# Substitutions in a nanobody against a Chloroflexota integrase SAM-like domain protein

The starting design is a 122-residue nanobody (VHH) that meets its target, an integrase SAM-like N-terminal domain-containing protein from Chloroflexota, mainly through the CDR3 loop. Every structure and outcome here is a computational prediction, not a measurement.

Target sequence, possibly a single domain: MLYHQVVRPNRKMQNEVFCFITALRGNLTPEAVEQYSQQAFEFAKQHKKTSRISTRATAIIAYPLIITESIPPDALKFITKKYKPSHWGSYEFPVVMELSTQKLHFRKSTPIWGAAYYGMIRKQATQYFGIK

Starting nanobody: QVQLQESGGGSVQAGGSLKLSCAASGRTFSDYAMGWFRQAPGQDREFVATISSDGNPYYADSVKGRFTISRDNAKNTGYLQMNSLKPEDTAVYYCAASRFLFNSPEKIYQYWGQGTQVTVSS

This is the structural model for those sequences.
């Protein structure tokens, strides 16, 4: 089961924003980041409400978020610099929440609207990591 | 890495019950979400049920109300209680585990058991 939230813009442009959240204990690897991000984007494609994505005016925007205690250097470099998925008219913006530093990690060009996620992040971190 | 072994399969008449077990070894089971999948001859592998690392279940529509997924993290074991079995439930059943603790779609399972046969005769 995927956990996500859809946000619609209030302009004549239609963007379907999908927010995905999970957690992983132990060492987060570049492979795990890629796997979750690609599967989240594929889910968003299969569950979009528009029939087609043909222009910038109609886009799927996926924010796959992984909560973890700490991010190893190779996974950090992967998510911030090396992983650059390309999709025609749609966007895949993976994010890692590192609890040990309370930092979000993502590629520099990612348009983050952090306030929308913090409540869900706190709830899931409490539930899966025992943070009080 | 984790290793998974299913048990509890067998033959039963329609309307009967079976309980499958999935024993995990190698790593702490609470570091994983767990799922059950099945594959009938000539068909693609089909999602049956998943349970998050902290015990939140989710079911395929075809088994909802008849099957119950559970886990005992202290024993490193997952379970699938199958009630009101139908001939359509005949398949090889696979236990699977995912490093993603919740929201683990069917294609994000990294570890798989060898499968156990379930046969439901009419």
């Amino acid at each position: 089961m995927l956990y996500h939230q859809v946000v619609r813009p209030n302009r004549k442009m239609q963007n379907e924003v999908f927010c995905f959240i999970t957690a992983l204990r132990g060492n987060l690897t570049p492979e795990a980041v890629e796997q979750y991000s690609q599967q989240a984007f594929e889910f968003a494609k299969q569950h979009k409400k528009t029939s087609r994505i043909s222009t910038r005016a109609t886009a799927i925007i996926a924010y796959p978020l992984i909560i973890t205690e700490s991010i190893p250097p190779d996974a950090l470099k992967f998510i911030t610099k090396k992983y650059k998925p390309s999709h025609w008219g749609s966007y895949e913006f993976p994010v890692v929440m590192e609890l040990s530093t309370q930092k979000l990690h993502f590629r520099k060009s990612t348009p983050i609207w952090g306030a929308a996620y913090y409540g869900m992040i706190r709830k899931q971190a409490t539930q899966y990591f025992g943070i009080k | 890495q984790v290793q998974l072994q299913e048990s509890g399969g067998g033959s039963v008449q329609a309307g009967g019950s079976l309980k499958l077990s999935c024993a995990a070894s190698g790593r702490t089971f609470s570091d994983y979400a767990m799922g059950w999948f099945r594959q009938a001859p000539g068909q693609d592998r089909e999602f049956v049920a998943t349970i998050s690392s902290d015990g939140n279940p989710y079911y395929a529509d075809s088994v909802k109300g008849r099957f119950t997924i559970s886990r005992d993290n202290a024993k490193n074991t997952g379970y699938l209680q199958m009630n009101s079995l139908k001939p359509e439930d005949t398949a090889v059943y696979y236990c699977a585990a995912s490093r993603f603790l919740f929201n683990s779609p069917e294609k994000i399972y990294q570890y798989w058991g060898q499968g156990t046969q379930v046969t439901v005769s009419s």

Residues are numbered sequentially along each chain, without an antibody numbering scheme. CDR3 lies along the target's strand from Ile21 to Leu24 and against a helix bearing Gln35, Tyr36 and Gln39. CDR1 reaches the target's Arg25, and CDR2 its Gln127 and Tyr128. Each mutant is made from and compared with the working design, the best so far. Substitutions are always in the nanobody.

## Ser53→Thr

Q: Ser53 in CDR2 only grazes the target's Arg25 and Tyr128. What does Ser53→Thr do?

A: It brings a large predicted loss, with no reliable binding pose. Such faint contacts do not explain this, though threonine's branched side chain may crowd the loop.

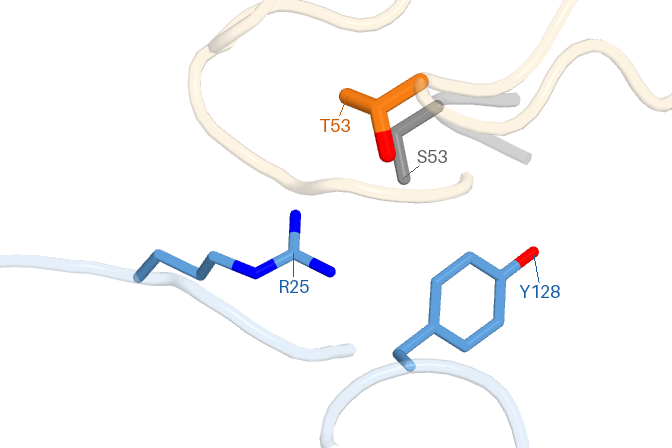
Ser53→Thr near Arg25 and Tyr128, with the old side chain gray, the new one orange and target residues blue. In every panel, a dashed line is a polar contact in that particular model; the text goes by what most predictions agree on, which may be fewer bonds.

## Phe100→Leu

Q: Phe100 in CDR3 nestles among the target's Thr22, Leu24, Ala32, Tyr36 and Ile66. How does Phe100→Leu fare?

A: The mutant is far inferior by the score and cannot be placed with confidence. Leucine is also hydrophobic, but probably lacks the size and flat ring to fill this space between strand and helix.

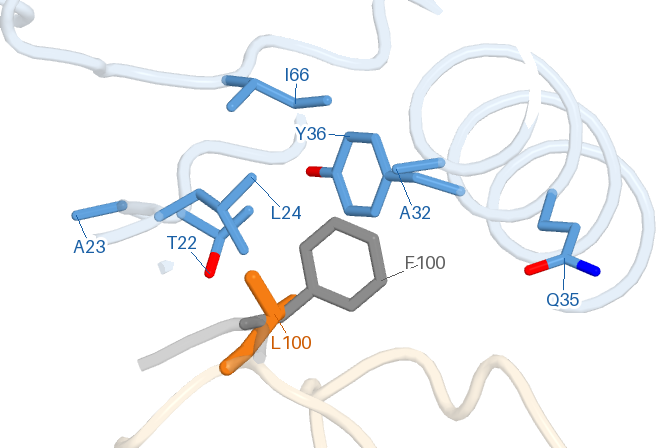
Phe100→Leu among the target's Thr22, Leu24, Ala32, Tyr36 and Ile66.

## Leu101→Met

Q: Leu101 in CDR3 hydrogen-bonds backbone to backbone with the target's Ala23 and rests against Ala23, Arg25 and Tyr128. What follows from Leu101→Met?

A: Binding is predicted to weaken sharply, and no convincing pose emerges. Methionine could make the same backbone bond, so its longer, more flexible side chain may be the poorer fit.

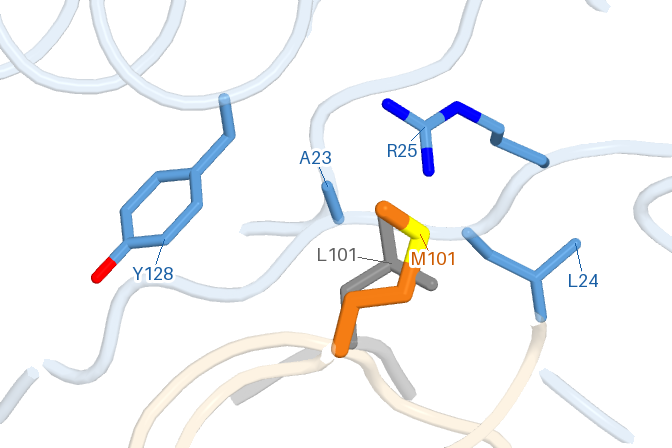
Leu101→Met beside the target's Ala23, Arg25 and Tyr128.

## Ser30→Thr, Asp54→Ser and Leu101→Lys

Q: Ser30 in CDR1 bonds through its backbone to the target's Arg25, Asp54 in CDR2 hydrogen-bonds to Gln127 and Tyr128, and Leu101 lies on the strand. What about Ser30→Thr, Asp54→Ser and Leu101→Lys together?

A: They are expected to reduce affinity greatly, leaving the pose uncertain. Lysine may be repelled by Arg25 and serine may miss aspartate's partners, but the effects cannot be separated.

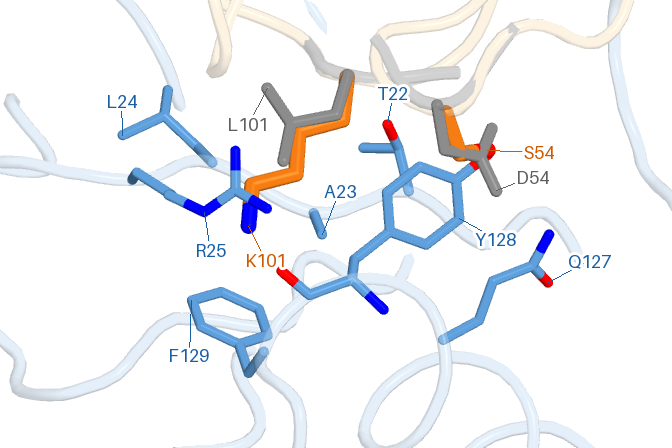
Leu101→Lys and Asp54→Ser laid onto the earlier design's pose, near the target's Ala23, Arg25, Gln127 and Tyr128.

## Ser53→Thr, Leu101→Glu and Lys107→Tyr

Q: Ser53 and Leu101 both neighbor the target's Arg25, while Lys107 in CDR3 brushes Gln39. How do Ser53→Thr, Leu101→Glu and Lys107→Tyr perform?

A: The result is a large predicted loss without a dependable pose. Ser53→Thr does as much alone, so little can be learned about the other two.

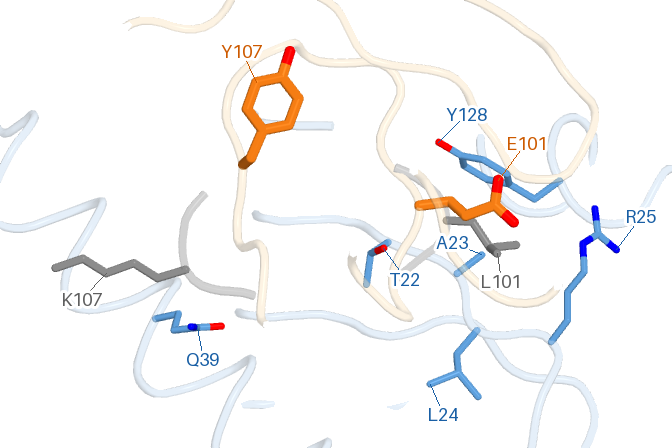
Leu101→Glu and Lys107→Tyr with the target's Ala23, Arg25, Gln39 and Tyr128.

## Asn103→Trp

Q: Asn103 in CDR3 touches the target's Leu2 and hydrogen-bonds to the backbone of Ile21. What is the effect of Asn103→Trp?

A: Predicted binding weakens greatly, and the nanobody finds no trustworthy placement. A bulky indole probably cannot reproduce the small amide's bond to the strand.

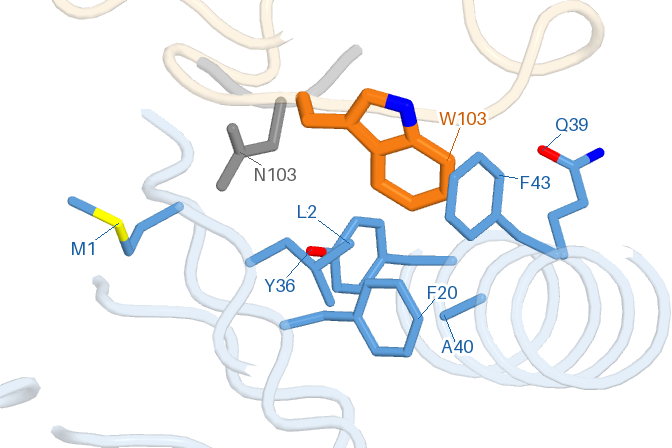
Asn103→Trp with the target's Met1, Leu2, Phe20 and Tyr36.

## Asp54→Leu, Leu101→Tyr and Lys107→Leu

Q: Asp54 bonds to the target's Gln127 and Tyr128, Leu101 pairs with Ala23, and Lys107 skims Gln39. What comes of Asp54→Leu, Leu101→Tyr and Lys107→Leu?

A: By the score this mutant is far inferior, and its pose is unresolved. Leucine cannot make Asp54's side-chain hydrogen bonds and tyrosine may crowd the strand, though neither is tested alone.

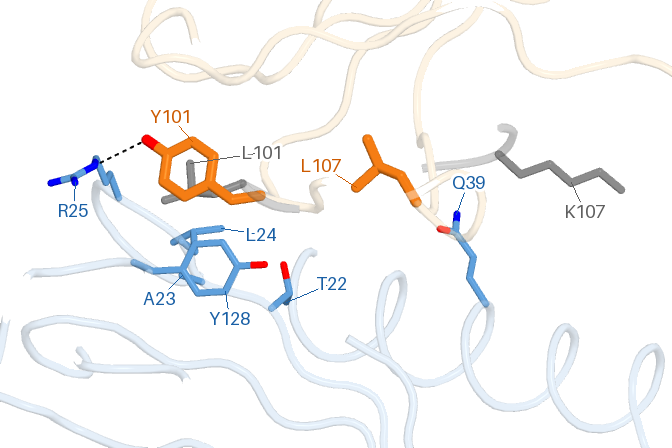
Leu101→Tyr and Lys107→Leu near the target's Ala23, Arg25, Gln39 and Tyr128.

## Ser30→Glu

Q: Ser30 contacts the target's Arg25 through a backbone hydrogen bond. What does Ser30→Glu do?

A: Predicted affinity is essentially unchanged, so the starting design remains the working design. Glu30 keeps the backbone bond but forms no salt bridge, and Leu101 adds a backbone bond to the target's Thr22. The side chain at 30 seems to contribute little.

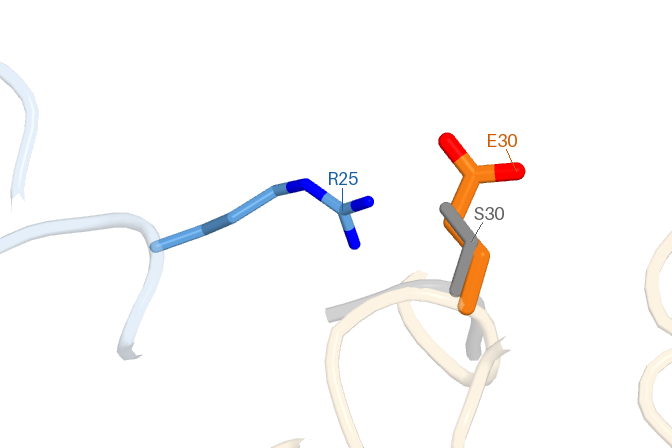
Ser30→Glu beside the target's Arg25.

## Asn56→Ser, Pro105→Phe and Ile108→Leu

Q: Asn56 in CDR2 grazes the target's Gln127 and Tyr128. In CDR3, Pro105 leans on Gln39, and Ile108 on Tyr36 and Gln39. How do Asn56→Ser, Pro105→Phe and Ile108→Leu fare?

A: They give a clear predicted gain, and this mutant becomes the working design. Phe105 spreads across the target's Phe20, Tyr36, Gln39, Ala40 and Phe43, Leu108 extends to Gln35, and Ser56 remains peripheral. The nanobody's Ser52 gains packing against Tyr128, while Phe102 loses its packing on Ala23 and Gln124, and Gln110 its bond to Gln35. Covering an aromatic patch with a ring is a plausible reason, but the credit belongs to the set.

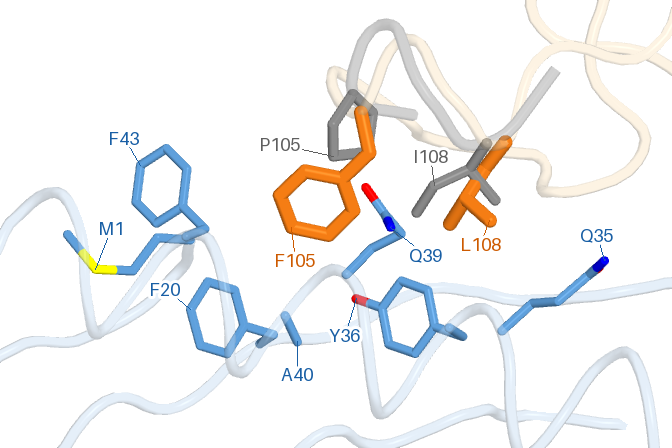
Pro105→Phe and Ile108→Leu against the target's Phe20, Gln35, Tyr36, Gln39, Ala40 and Phe43.

## Ser53→Asp

Q: Ser53 still makes only glancing contact with the target's Arg25 and Tyr128. What happens with Ser53→Asp?

A: It is predicted to strengthen binding and joins the working design. Asp53 lies against Arg25 and forms a salt bridge, the likely source of the gain. Unlike threonine, it offers a complementary charge and does not branch next to the backbone.

The nanobody's Leu101 and Phe102 also gain backbone bonds to the target's Thr22 and Met1, respectively. Ser52 and Leu101 stop packing against Tyr128, and Phe100 against Thr22.

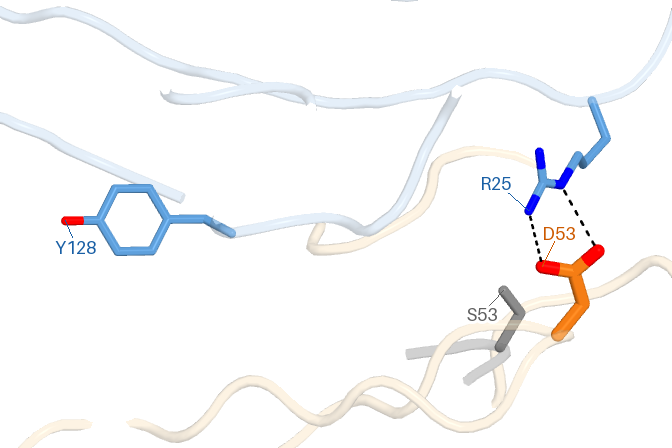
Ser53→Asp near the target's Arg25 and Tyr128.

## Phe105→Ala

Q: Phe105 covers the target's Phe20, Tyr36, Gln39, Ala40 and Phe43. What does Phe105→Ala do?

A: Affinity is expected to fall steeply, and no credible pose remains. A methyl group cannot span the patch, which suggests that the ring matters to this design. The starting design holds a pose with proline here, perhaps helped by that residue's rigidity.

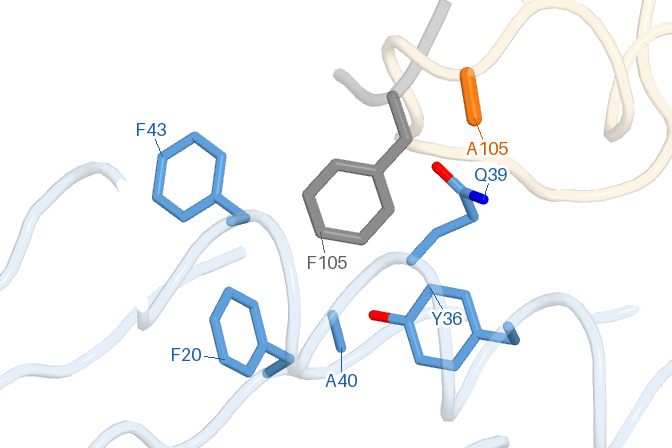
Phe105→Ala facing the target's Phe20, Tyr36, Gln39, Ala40 and Phe43.

## Tyr58→Lys, Phe100→Asn and Phe105→Leu

Q: Tyr58 in CDR2 rests on the target's Met1, Phe100 on Leu24, Ala32 and Tyr36, and Phe105 on the aromatic patch. What about Tyr58→Lys, Phe100→Asn and Phe105→Leu?

A: A large predicted loss follows, with no settled pose. All three remove rings from the interface. Their shares are unknown, but the result fits the earlier sensitivity of positions 100 and 105.

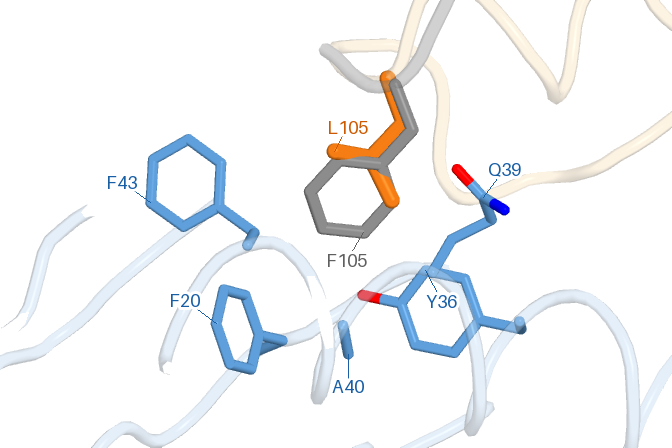
Phe105→Leu laid onto the earlier design's pose, by the target's Phe20, Tyr36 and Phe43.

## Asp53→Ser, Arg99→Ser and Phe105→Lys

Q: Asp53 pairs with the target's Arg25, Arg99 in CDR3 lies on Leu24 and bonds to Arg25's backbone, and Phe105 sits on the helix. How do Asp53→Ser, Arg99→Ser and Phe105→Lys perform?

A: The mutant scores as far inferior and cannot be positioned reliably. It gives up the salt bridge, shortens a packing side chain and aims a charge at a largely hydrophobic patch. Any of these could contribute.

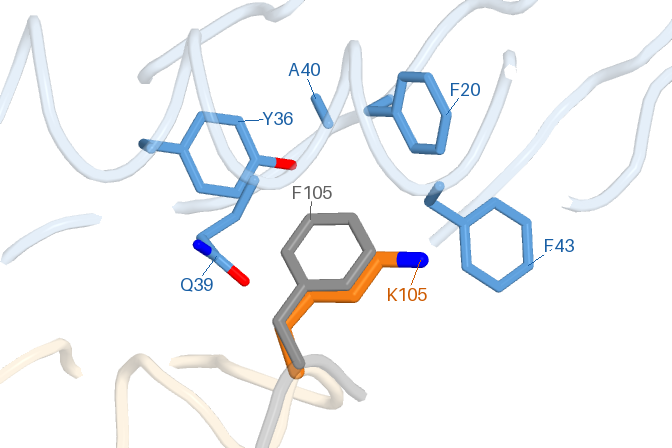
Phe105→Lys laid onto the earlier design's pose, by the target's Phe20, Tyr36, Ala40 and Phe43.

## Arg99→Pro, Leu101→Pro and Phe105→Leu

Q: Arg99 contacts the target's Leu24 and Arg25, Leu101's backbone bonds to Thr22 and Ala23, and Phe105 meets Phe20 and the helix. What follows from Arg99→Pro, Leu101→Pro and Phe105→Leu?

A: They are predicted to weaken binding severely, and no pose is well supported. Proline has no backbone NH to donate and restricts loop shape, so it may disrupt pairing with the strand. The missing ring at 105 could also be responsible.

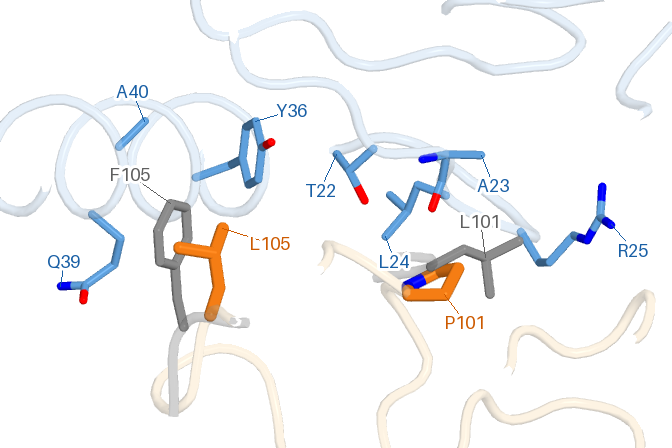
Phe105→Leu and Leu101→Pro laid onto the earlier design's pose, near the target's Thr22, Ala23, Tyr36 and Gln39.

## Tyr58→Phe

Q: Tyr58 lies against the target's Met1. What is the effect of Tyr58→Phe?

A: The two designs are about level by the score, and Tyr58 stays. Phe58 makes no consistent contact with the target, suggesting that both the hydroxyl and the Met1 contact matter little.

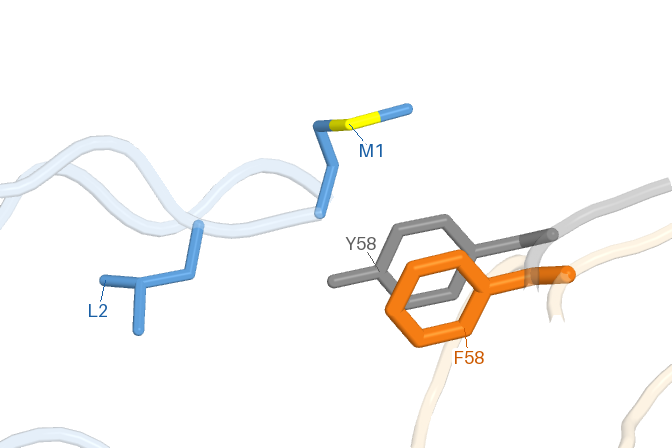
Tyr58→Phe near the target's Met1 and Leu2.

## Asp53→Ser, Tyr58→Pro and Leu101→Ala

Q: Asp53 bridges to the target's Arg25, Tyr58 touches Met1, and Leu101 bonds to the strand while resting on Ala23 and Arg25. What comes of Asp53→Ser, Tyr58→Pro and Leu101→Ala?

A: They are expected to reduce affinity and are not kept. Ser53 has a hydrogen bond to Arg25 in place of the salt bridge, and Pro58 has no lasting target contact. Ala101 retains the backbone bonds and touches Ala23 and Tyr128, but no longer Arg25. A looser hold on Arg25 may explain the loss, though no substitution is isolated here.

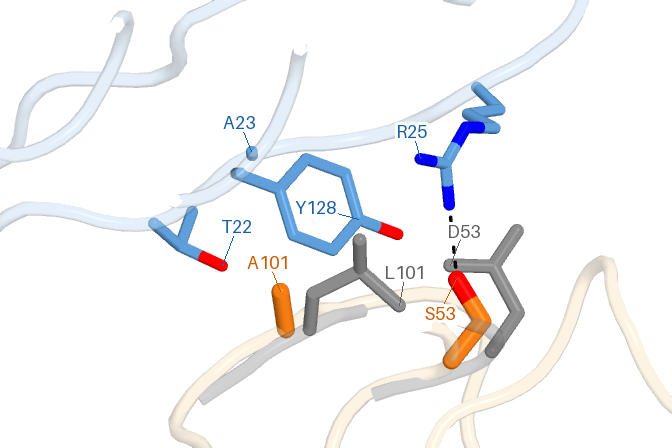
Leu101→Ala and Asp53→Ser with the target's Thr22, Ala23, Arg25 and Tyr128.

## The final design

The best design overall carries Ser53→Asp, Asn56→Ser, Pro105→Phe and Ile108→Leu. It is far superior to the start by the score, although its predicted interface is only moderately confident.

Final nanobody: QVQLQESGGGSVQAGGSLKLSCAASGRTFSDYAMGWFRQAPGQDREFVATISDDGSPYYADSVKGRFTISRDNAKNTGYLQMNSLKPEDTAVYYCAASRFLFNSFEKLYQYWGQGTQVTVSS

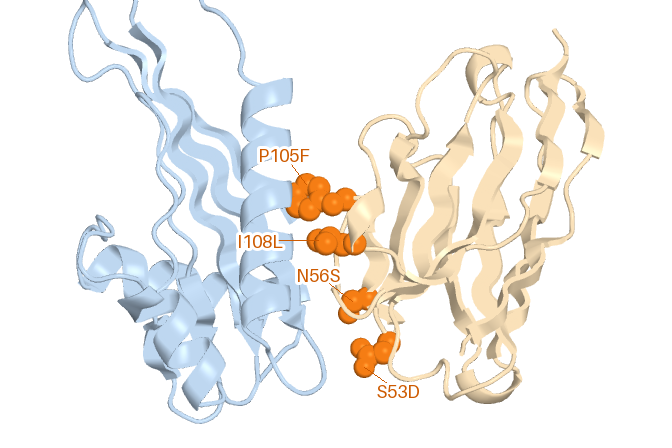
The whole final complex, with the target pale blue, the nanobody pale orange and side chains that differ from the start as orange spheres.

## What this target wants from a binder

The predictions favor a CDR3 with two aromatic anchors: Phe100 against the target's Leu24, Ala32 and Tyr36, and Phe105 against its Phe20, Tyr36, Gln39, Ala40 and Phe43. Between them, Leu101 pairs its backbone with the target's strand at Thr22 and Ala23. Alanine preserves that pairing, but no mutant replacing the leucine matches its parent. The nanobody's Arg99 and Leu108 add packing on strand and helix, respectively, though neither is tested alone. In CDR2, a short acidic side chain at 53 is favored opposite the target's Arg25.

The predictions argue against smaller side chains at 100, alanine at 105, methionine at 101, threonine at 53 and tryptophan at 103. Charged, aromatic or proline residues at 101 also look risky, but appear only in combinations. Glutamate at 30 and phenylalanine at 58 are tolerated without a predicted gain.